The target is a ubiquitin-like domain-containing protein from Hypocreales, possibly a single domain of it.

Target sequence: MADVPLQVISDNAVSERRITPSWTIGQLRAKLETVTGIPPAAQTLTLQAAPGAERIPIDAAGDDGIRLCAFPLVPYAELHCDKFVSAIFLA

Starting nanobody, numbered sequentially along the chain: QVQLQESGGGLVQAGGSLRLSCAASGSLSEFDVMGWYRQAPGKEREFVATIGYGGIAAYADSVKGRFTISRDNAKNTVYLQMNSLKPEDTAVYYCAVYVYSGGSNPRYIEYWGQGTQVTVSS

The two are predicted to dock like this:
Amino acid sequence: MADVPLQVISDNAVSERRITPSWTIGQLRAKLETVTGIPPAAQTLTLQAAPGAERIPIDAAGDDGIRLCAFPLVPYAELHCDKFVSAIFLA
Amino acid sequence: QVQLQESGGGLVQAGGSLRLSCAASGSLSEFDVMGWYRQAPGKEREFVATIGYGGIAAYADSVKGRFTISRDNAKNTVYLQMNSLKPEDTAVYYCAVYVYSGGSNPRYIEYWGQGTQVTVSS
């Protein structure tokens, strides 16, 4: 089974994780909860393929059935997993 | 084993356009990622653009809006359309392919082309 090493980045943590390109976004969210503690519904996911590259949203289509291999998973790309927080709570 | 053949480089005036192609020999899978890098004289190789099997692309900030990467999965070929070229785009452009394999020891292999020269004169 193919695996891609990515750097998973969240608020206070950086973790190298092996990501399976055949996973759906929904499956990725479940795996990321165990790493980041962020519930799937609160995850905002962006990919940065290389230093100096744009960050692209991988969850923008709203379709968690899309497979990760659609995206350019370059080795050691940064996968940013940020917690969506309502503006009411932030003030 | 993958071999890469770039083509389409050359000399062009600023504001002009070029289209680079890179054909990969051998079998690629839907997990393999294709891209372009460049290296100007005296500088480190830098990322230009990459594209996944499903056509989702990412660009370096310096080329976004001017360059477009695309791939033809039936031909195992990646393209780079370069518009509004600037002298700063002068470099050797390299095609790259990341081939992924799995198992208990996940691995990948990087394949690189020989490069094609792009020269942009003012």
């Amino acid at each position: 089974m193919a695996d891609v090493p990515l750097q998973v980045i969240s608020d206070n943590a950086v973790s190298e994780r092996r990501i399976t390109p055949s996973w759906t976004i929904g499956q990725l969210r479940a795996k990321l909860e165990t790493v980041t503690g962020i519930p799937p519904a609160a995850q905002t996911l962006t990919l940065q393929a290389a230093p100096g590259a744009e960050r692209i949203p991988i969850d923008a289509a709203g379709d968690d059935g899309i497979r990760l291999c659609a995206f350019p998973l370059v080795p050691y790309a940064e996968l940013h997993c940020d917690k969506f927080v309502s503006a009411i709570f932030l003030a | 084993q993958v071999q890469l053949q770039e083509s389409g480089g050359g000399l062009v005036q600023a504001g002009g356009s070029l289209r680079l192609s890179c054909a990969a020999s051998g079998s690629l899978s839907e997990f393999d990622v294709m891209g372009w890098y460049r290296q100007a004289p005296g500088k480190e190789r830098e990322f230009v653009a990459t594209i996944g099997y499903g056509g989702i692309a990412a660009y370096a900030d310096s080329v976004k809006g001017r360059f477009t990467i695309s791939r033809d999965n039936a031909k195992n070929t990646v393209y780079l359309q370069m518009n509004s070229l600037k002298p700063e785009d002068t470099a050797v452009y390299y095609c790259a392919v990341y081939v992924y394999s799995g198992g208990s020891n996940p691995r990948y292999i990087e394949y690189w082309g020989q490069g094609t020269q792009v020269t942009v004169s003012s």

All structures and effects described here come from computation, and none has been measured by experiment.

How does replacing A with R at position 57 of the binder affect its predicted affinity for the target?

Prediction: Affinity decreases. In CDR2, A57 only grazes the target's E54 and I56. Arginine grazes these and target P72, but forms no salt bridge with E54. A long, charged side chain may be a burden without a partner, though the contacts do not show why. The starting design remains the current lead.

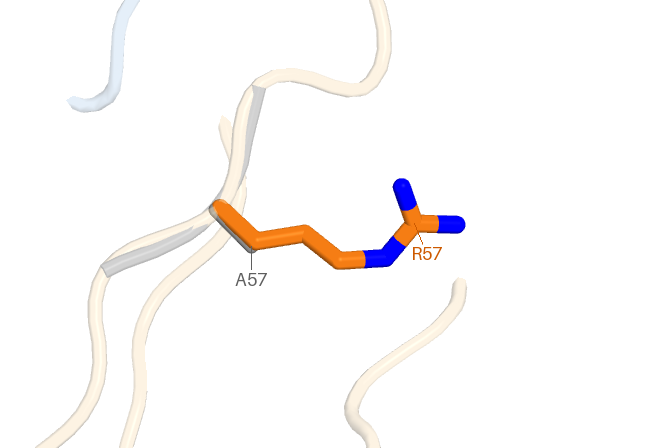
A to R at position 57, with the old side chain gray and the new one orange; target residues, blue in these close-ups, are too distant to be drawn here. Only one of the repeated predictions is pictured each time, with dashes for its possible hydrogen bonds; the description keeps to bonds found in a majority of the models.

Would you expect Y to L at position 53 to help this binder engage the target?

Prediction: No, engagement seems unaffected. This CDR2 residue hydrogen bonds to target C69 backbone to backbone, which leucine does equally well, so the ring appears dispensable. The salt bridge from binder E30 to target R67 disappears without evident cost. The current lead keeps Y53.

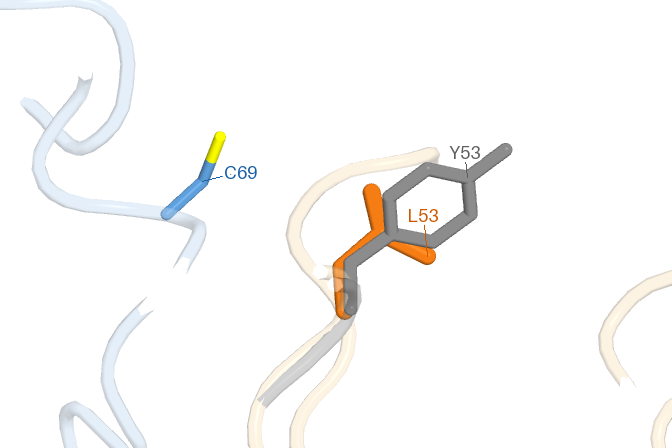
Y to L at position 53, beside target C69.

Is the variant with Y to R at position 98 predicted to bind better than, worse than or the same as the current lead?

Prediction: Much worse. Y98 in CDR3 rests against the target's V74 and P75. Arginine still reaches both, but binder T50 loses touch with V74, and binder Y108 with target P5. This nonpolar patch probably suits an aromatic ring far better than a flexible, charged chain. Y98 stays.

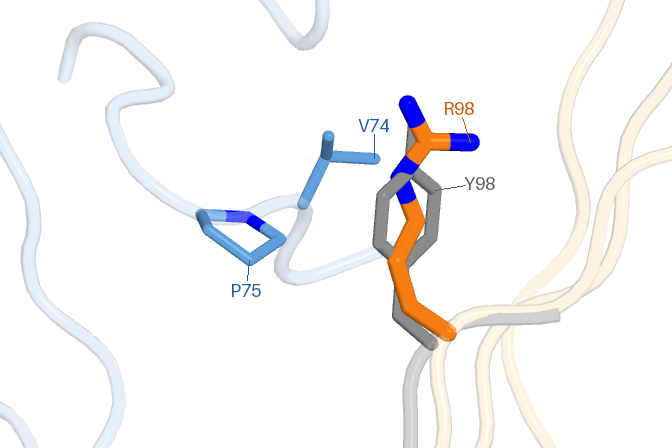
Y to R at position 98, with target V74 and P75.

Assess whether the variant with F to L at position 31 is likely to gain or lose affinity.

Prediction: Likely to lose affinity. F31 in CDR1 lies against target P21, S22 and C69, and leucine lets go of S22. Binder T50 also loses its contact with target P72, and binder Y53 its backbone bond to C69. The broad ring may help seat the neighboring CDR2 loop. F31 is retained.

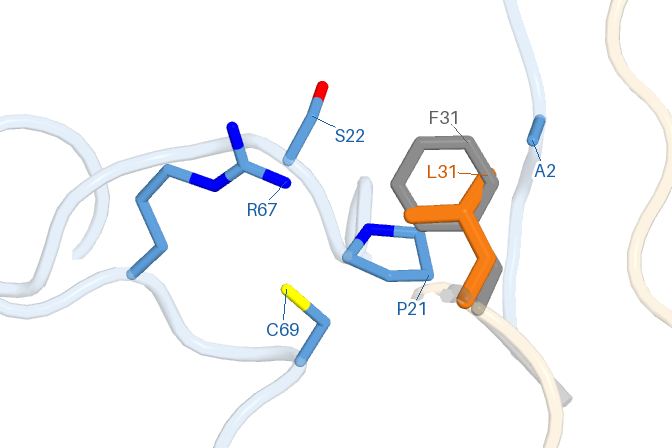
F to L at position 31, with target A2, P21, S22, R67 and C69.

Would the variant with P to Y at position 106 be expected to bind less well than the current lead?

Prediction: No, it would bind better. Proline at this CDR3 position touches only target D3. Tyrosine instead lies against target V4, P5 and R18 and hydrogen bonds to the backbone of R18. The gain plausibly comes from a larger side chain covering surface that proline cannot reach. This variant becomes the current lead.

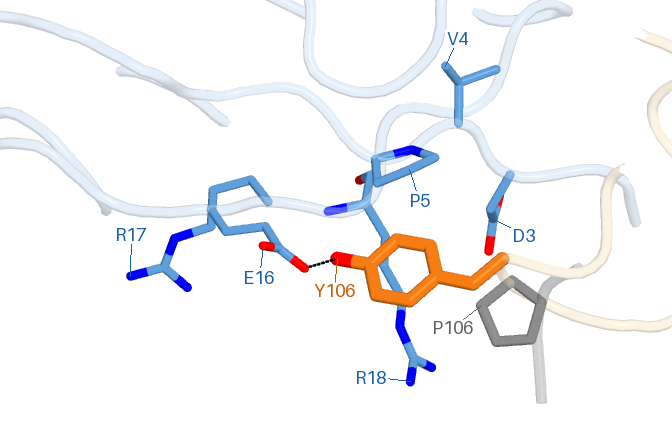
P to Y at position 106, with target D3, V4, P5, E16, R17 and R18.

What effect does F to M at position 31 have on modelled affinity?

Prediction: Affinity decreases. Of phenylalanine's three target partners, methionine holds on to P21 and gives up S22 and C69. Binder Y106 also stops leaning on target R18. Taken with the leucine step, this suggests that the site needs the breadth of a ring as well as hydrophobicity. The current lead keeps F31.

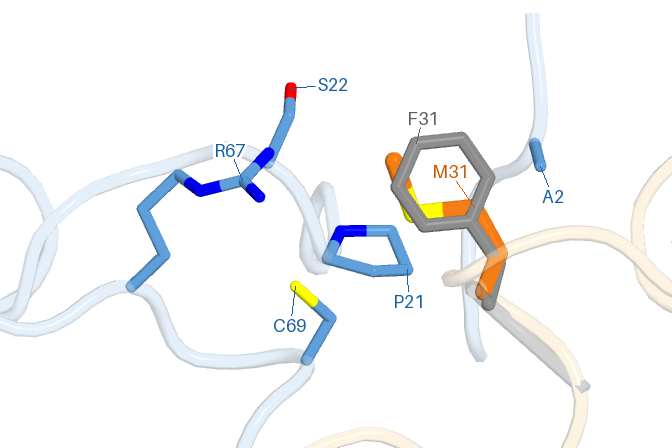
F to M at position 31, with target A2, P21, S22, R67 and C69.

Should Y to E at position 100 help the binder engage the target?

Prediction: No, it should hinder engagement severely. Y100 in CDR3 nestles against target V4 and P75 and hydrogen bonds to the backbone of L73. Glutamate trades all of this for contact with target A2 and a bond to its backbone, while binder Y108 picks up V4. These gains apparently cannot make up for putting a charge in place of a ring among nonpolar residues. Y100 stays.

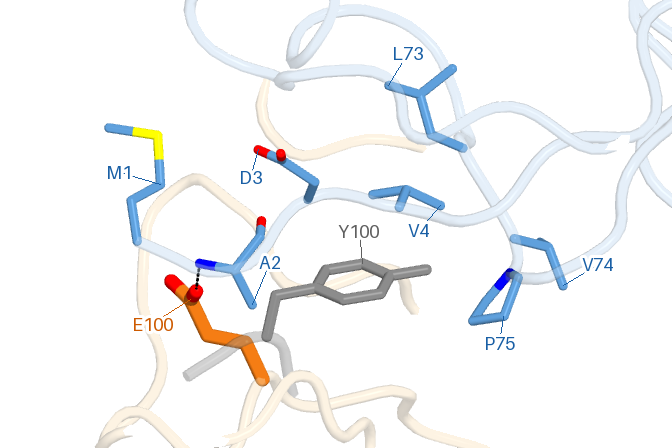
Y to E at position 100, with target M1, A2, D3, V4, L73, V74 and P75.

Can you tell me how the variant with I to S at position 56 compares with the current lead in predicted binding?

Prediction: Much worse. The binder's I56, in CDR2, sits against target A70, F71 and P72. With serine, the complex cannot be modelled reliably, so its contacts are unknown. A small polar side chain would presumably leave this hydrophobic patch poorly covered. Isoleucine is kept.

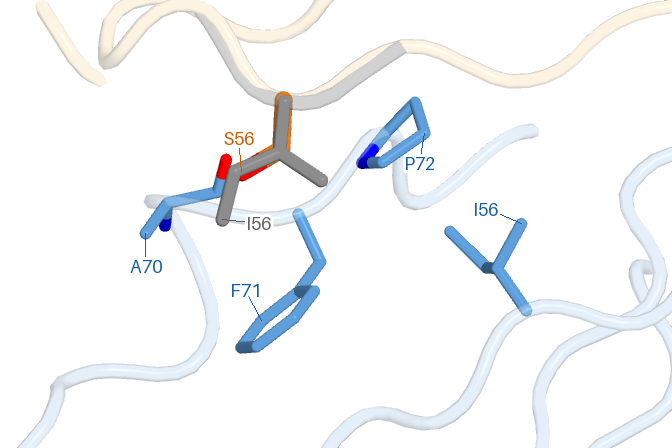
I to S at position 56, with the variant laid onto the earlier design's pose beside target I56, A70, F71 and P72.

Is the variant with G to V at position 54 likely to gain or lose affinity?

Prediction: Likely to gain affinity. The binder's G54, in CDR2, merely brushes target C69 and A70. Valine supplies a compact nonpolar side chain that settles against A70, probably filling space that glycine leaves empty. Binder Y106 loses its packing against target R18, yet the balance is favorable. V54 joins Y106 in the current lead.

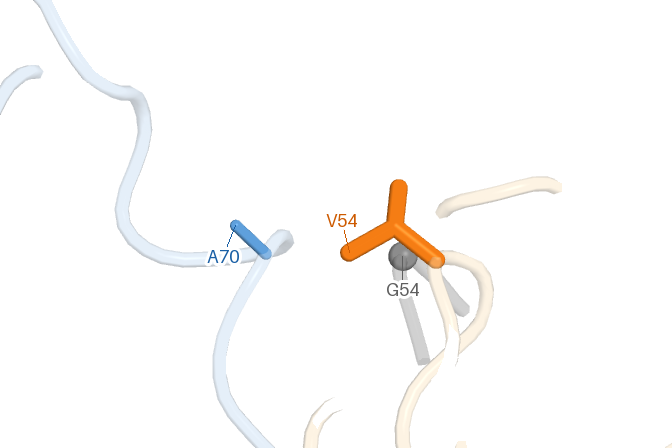
G to V at position 54, beside target A70.

Would Y to F at position 59 make the binder's predicted hold on the target weaker than the current lead's?

Prediction: No, it would bind about as well. This CDR2 residue uses its backbone to hydrogen bond with the target's E54, and phenylalanine preserves that bonding. The tyrosine hydroxyl therefore seems to contribute little. The current lead keeps Y59.

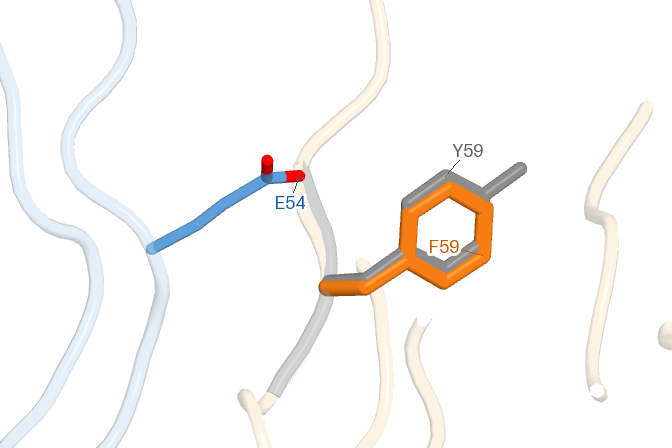
Y to F at position 59, beside target E54.

Evaluate the effect of I to M at position 51 on computed affinity.

Prediction: Affinity decreases. Both residues at this CDR2 position only skim target P72, so the contacts do not explain the loss. In nanobodies this side chain usually points into the fold, where isoleucine may support the loop better than flexible methionine does. I51 is retained.

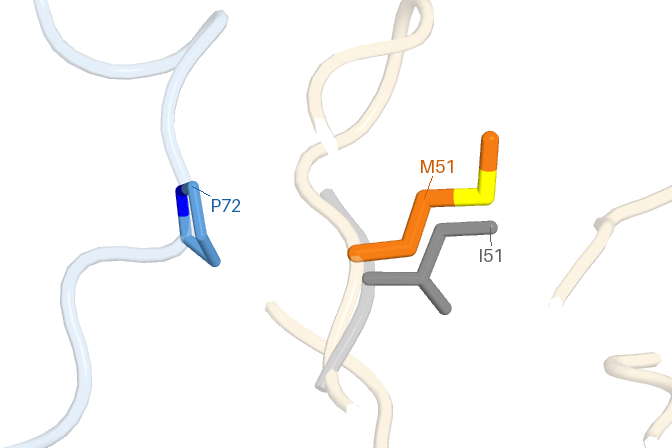
I to M at position 51, near target P72.

Would you expect Y to L at position 108 to improve engagement?

Prediction: No, it should hinder engagement. Y108 in CDR3 spans two target prolines, P5 and P75, whereas leucine reaches only P75. Aromatic faces pack well against proline rings, and leucine is probably too short to bridge this pair. Y108 stays.

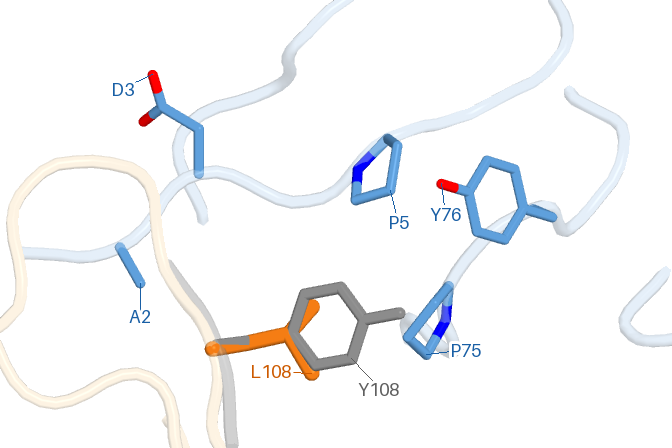
Y to L at position 108, with target A2, D3, P5, P75 and Y76.

Is the variant with G to S at position 52 expected to bind better, worse or the same as the current lead?

Prediction: Better. The binder's G52, in CDR2, hardly meets target P72. Serine fits against target F71 and P72 and hydrogen bonds to the backbone of A70. A small side chain with a well-placed hydroxyl seems to suit this gap, even though binder Y100 loses contact with target P75. The current lead now carries S52, V54 and Y106.

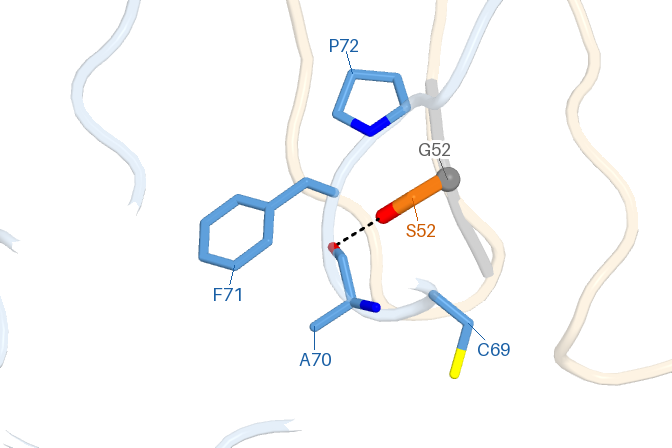
G to S at position 52, with target C69, A70, F71 and P72.

Assess whether I to L at position 56 is likely to raise or lower affinity.

Prediction: Likely to lower it greatly. In the current lead, binder I56 contacts target F71 and P72, and leucine contacts the same pair, which leaves the drop unexplained. Since both serine and leucine fare badly, the site may depend on isoleucine's particular shape, branched close to the backbone, as well as its nonpolar character. Isoleucine is kept.

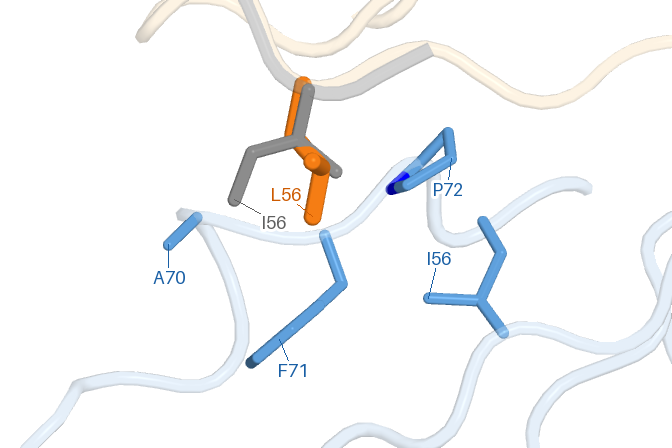
I to L at position 56, with target I56, A70, F71 and P72.

Would the variant with R to N at position 107 be predicted to bind less well than the current lead?

Prediction: No, about as well. Arginine and asparagine alike make only glancing contact with target A2. This CDR3 side chain appears peripheral, with little riding on its length or charge. The current lead keeps R107.

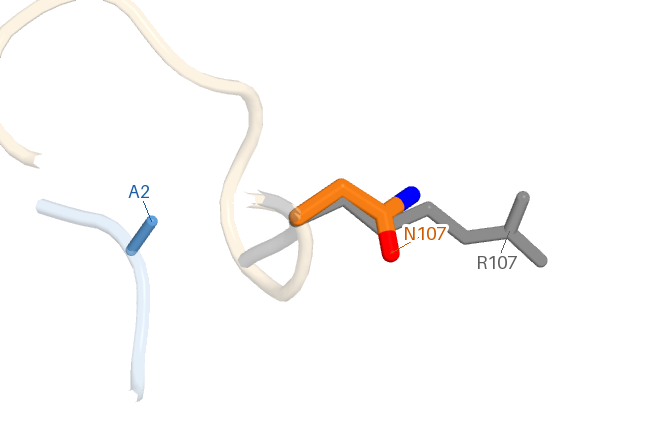
R to N at position 107, near target A2.

What does I to A at position 51 do to predicted affinity?

Prediction: Affinity decreases sharply. Alanine skims target P72 just as isoleucine does, but neighboring binder T50 loses its packing against that proline. The methionine and alanine steps both fit the idea that I51 braces CDR2 from within, with alanine perhaps leaving a cavity. I51 stays.

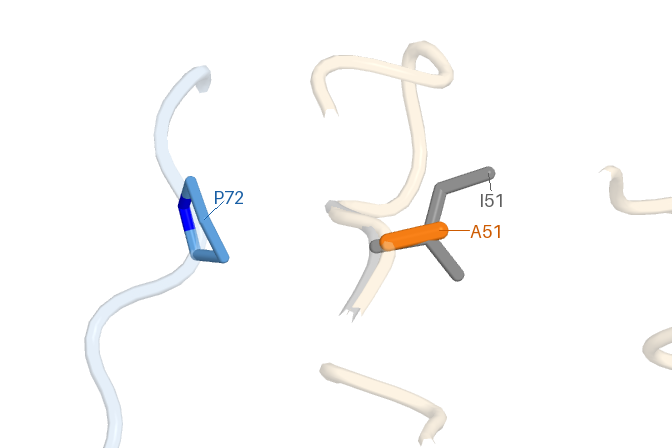
I to A at position 51, near target P72.

The best design overall carries P to Y at position 106, G to V at position 54 and G to S at position 52. It is predicted to bind far better than the starting nanobody, with a confidently modelled interface.

Final sequence: QVQLQESGGGLVQAGGSLRLSCAASGSLSEFDVMGWYRQAPGKEREFVATISYVGIAAYADSVKGRFTISRDNAKNTVYLQMNSLKPEDTAVYYCAVYVYSGGSNYRYIEYWGQGTQVTVSS

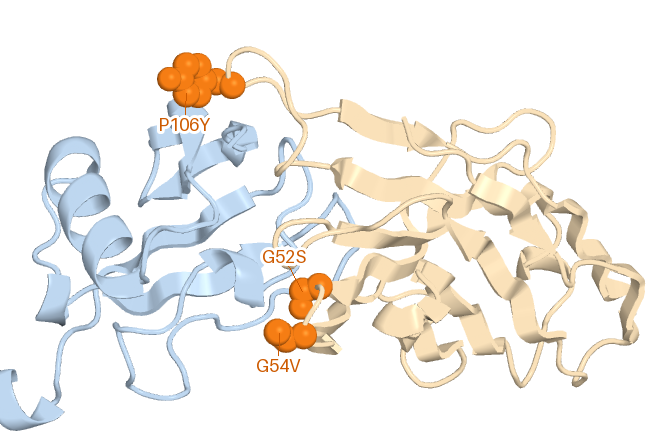
The whole final complex, with the target pale blue, the binder pale orange and the side chains that differ from the start shown as orange spheres.

What does this target want from a binder?

The predictions favor close, largely nonpolar coverage of the target's stretch from A70 to P75. In binder CDR2, that means a small hydrogen-bonding serine at 52, a compact valine at 54 and isoleucine at 56, apparently supported by isoleucine at 51.

They also favor aromatic rings on the binder: F31 against target P21, S22 and C69, Y98 against V74 and P75, Y100 beside V4 and the L73 backbone, and Y108 across P5 and P75. Tyrosine is preferred to proline at 106, although its packing shifts between models and its link to the target in the final design is a hydrogen bond with R18.

Binder positions 53 and 59, which bond through their backbones, and peripheral 107 each tolerate the replacement tried. Framework contacts, such as binder F47 against target A49, A50 and A53 and the salt bridge from binder K64 to target E54, persist but are untested. The predictions argue against charges at binder positions 57, 98 and 100, aliphatic substitutes for the rings at 31 and 108, and shrinking or reshaping the isoleucines at 51 and 56.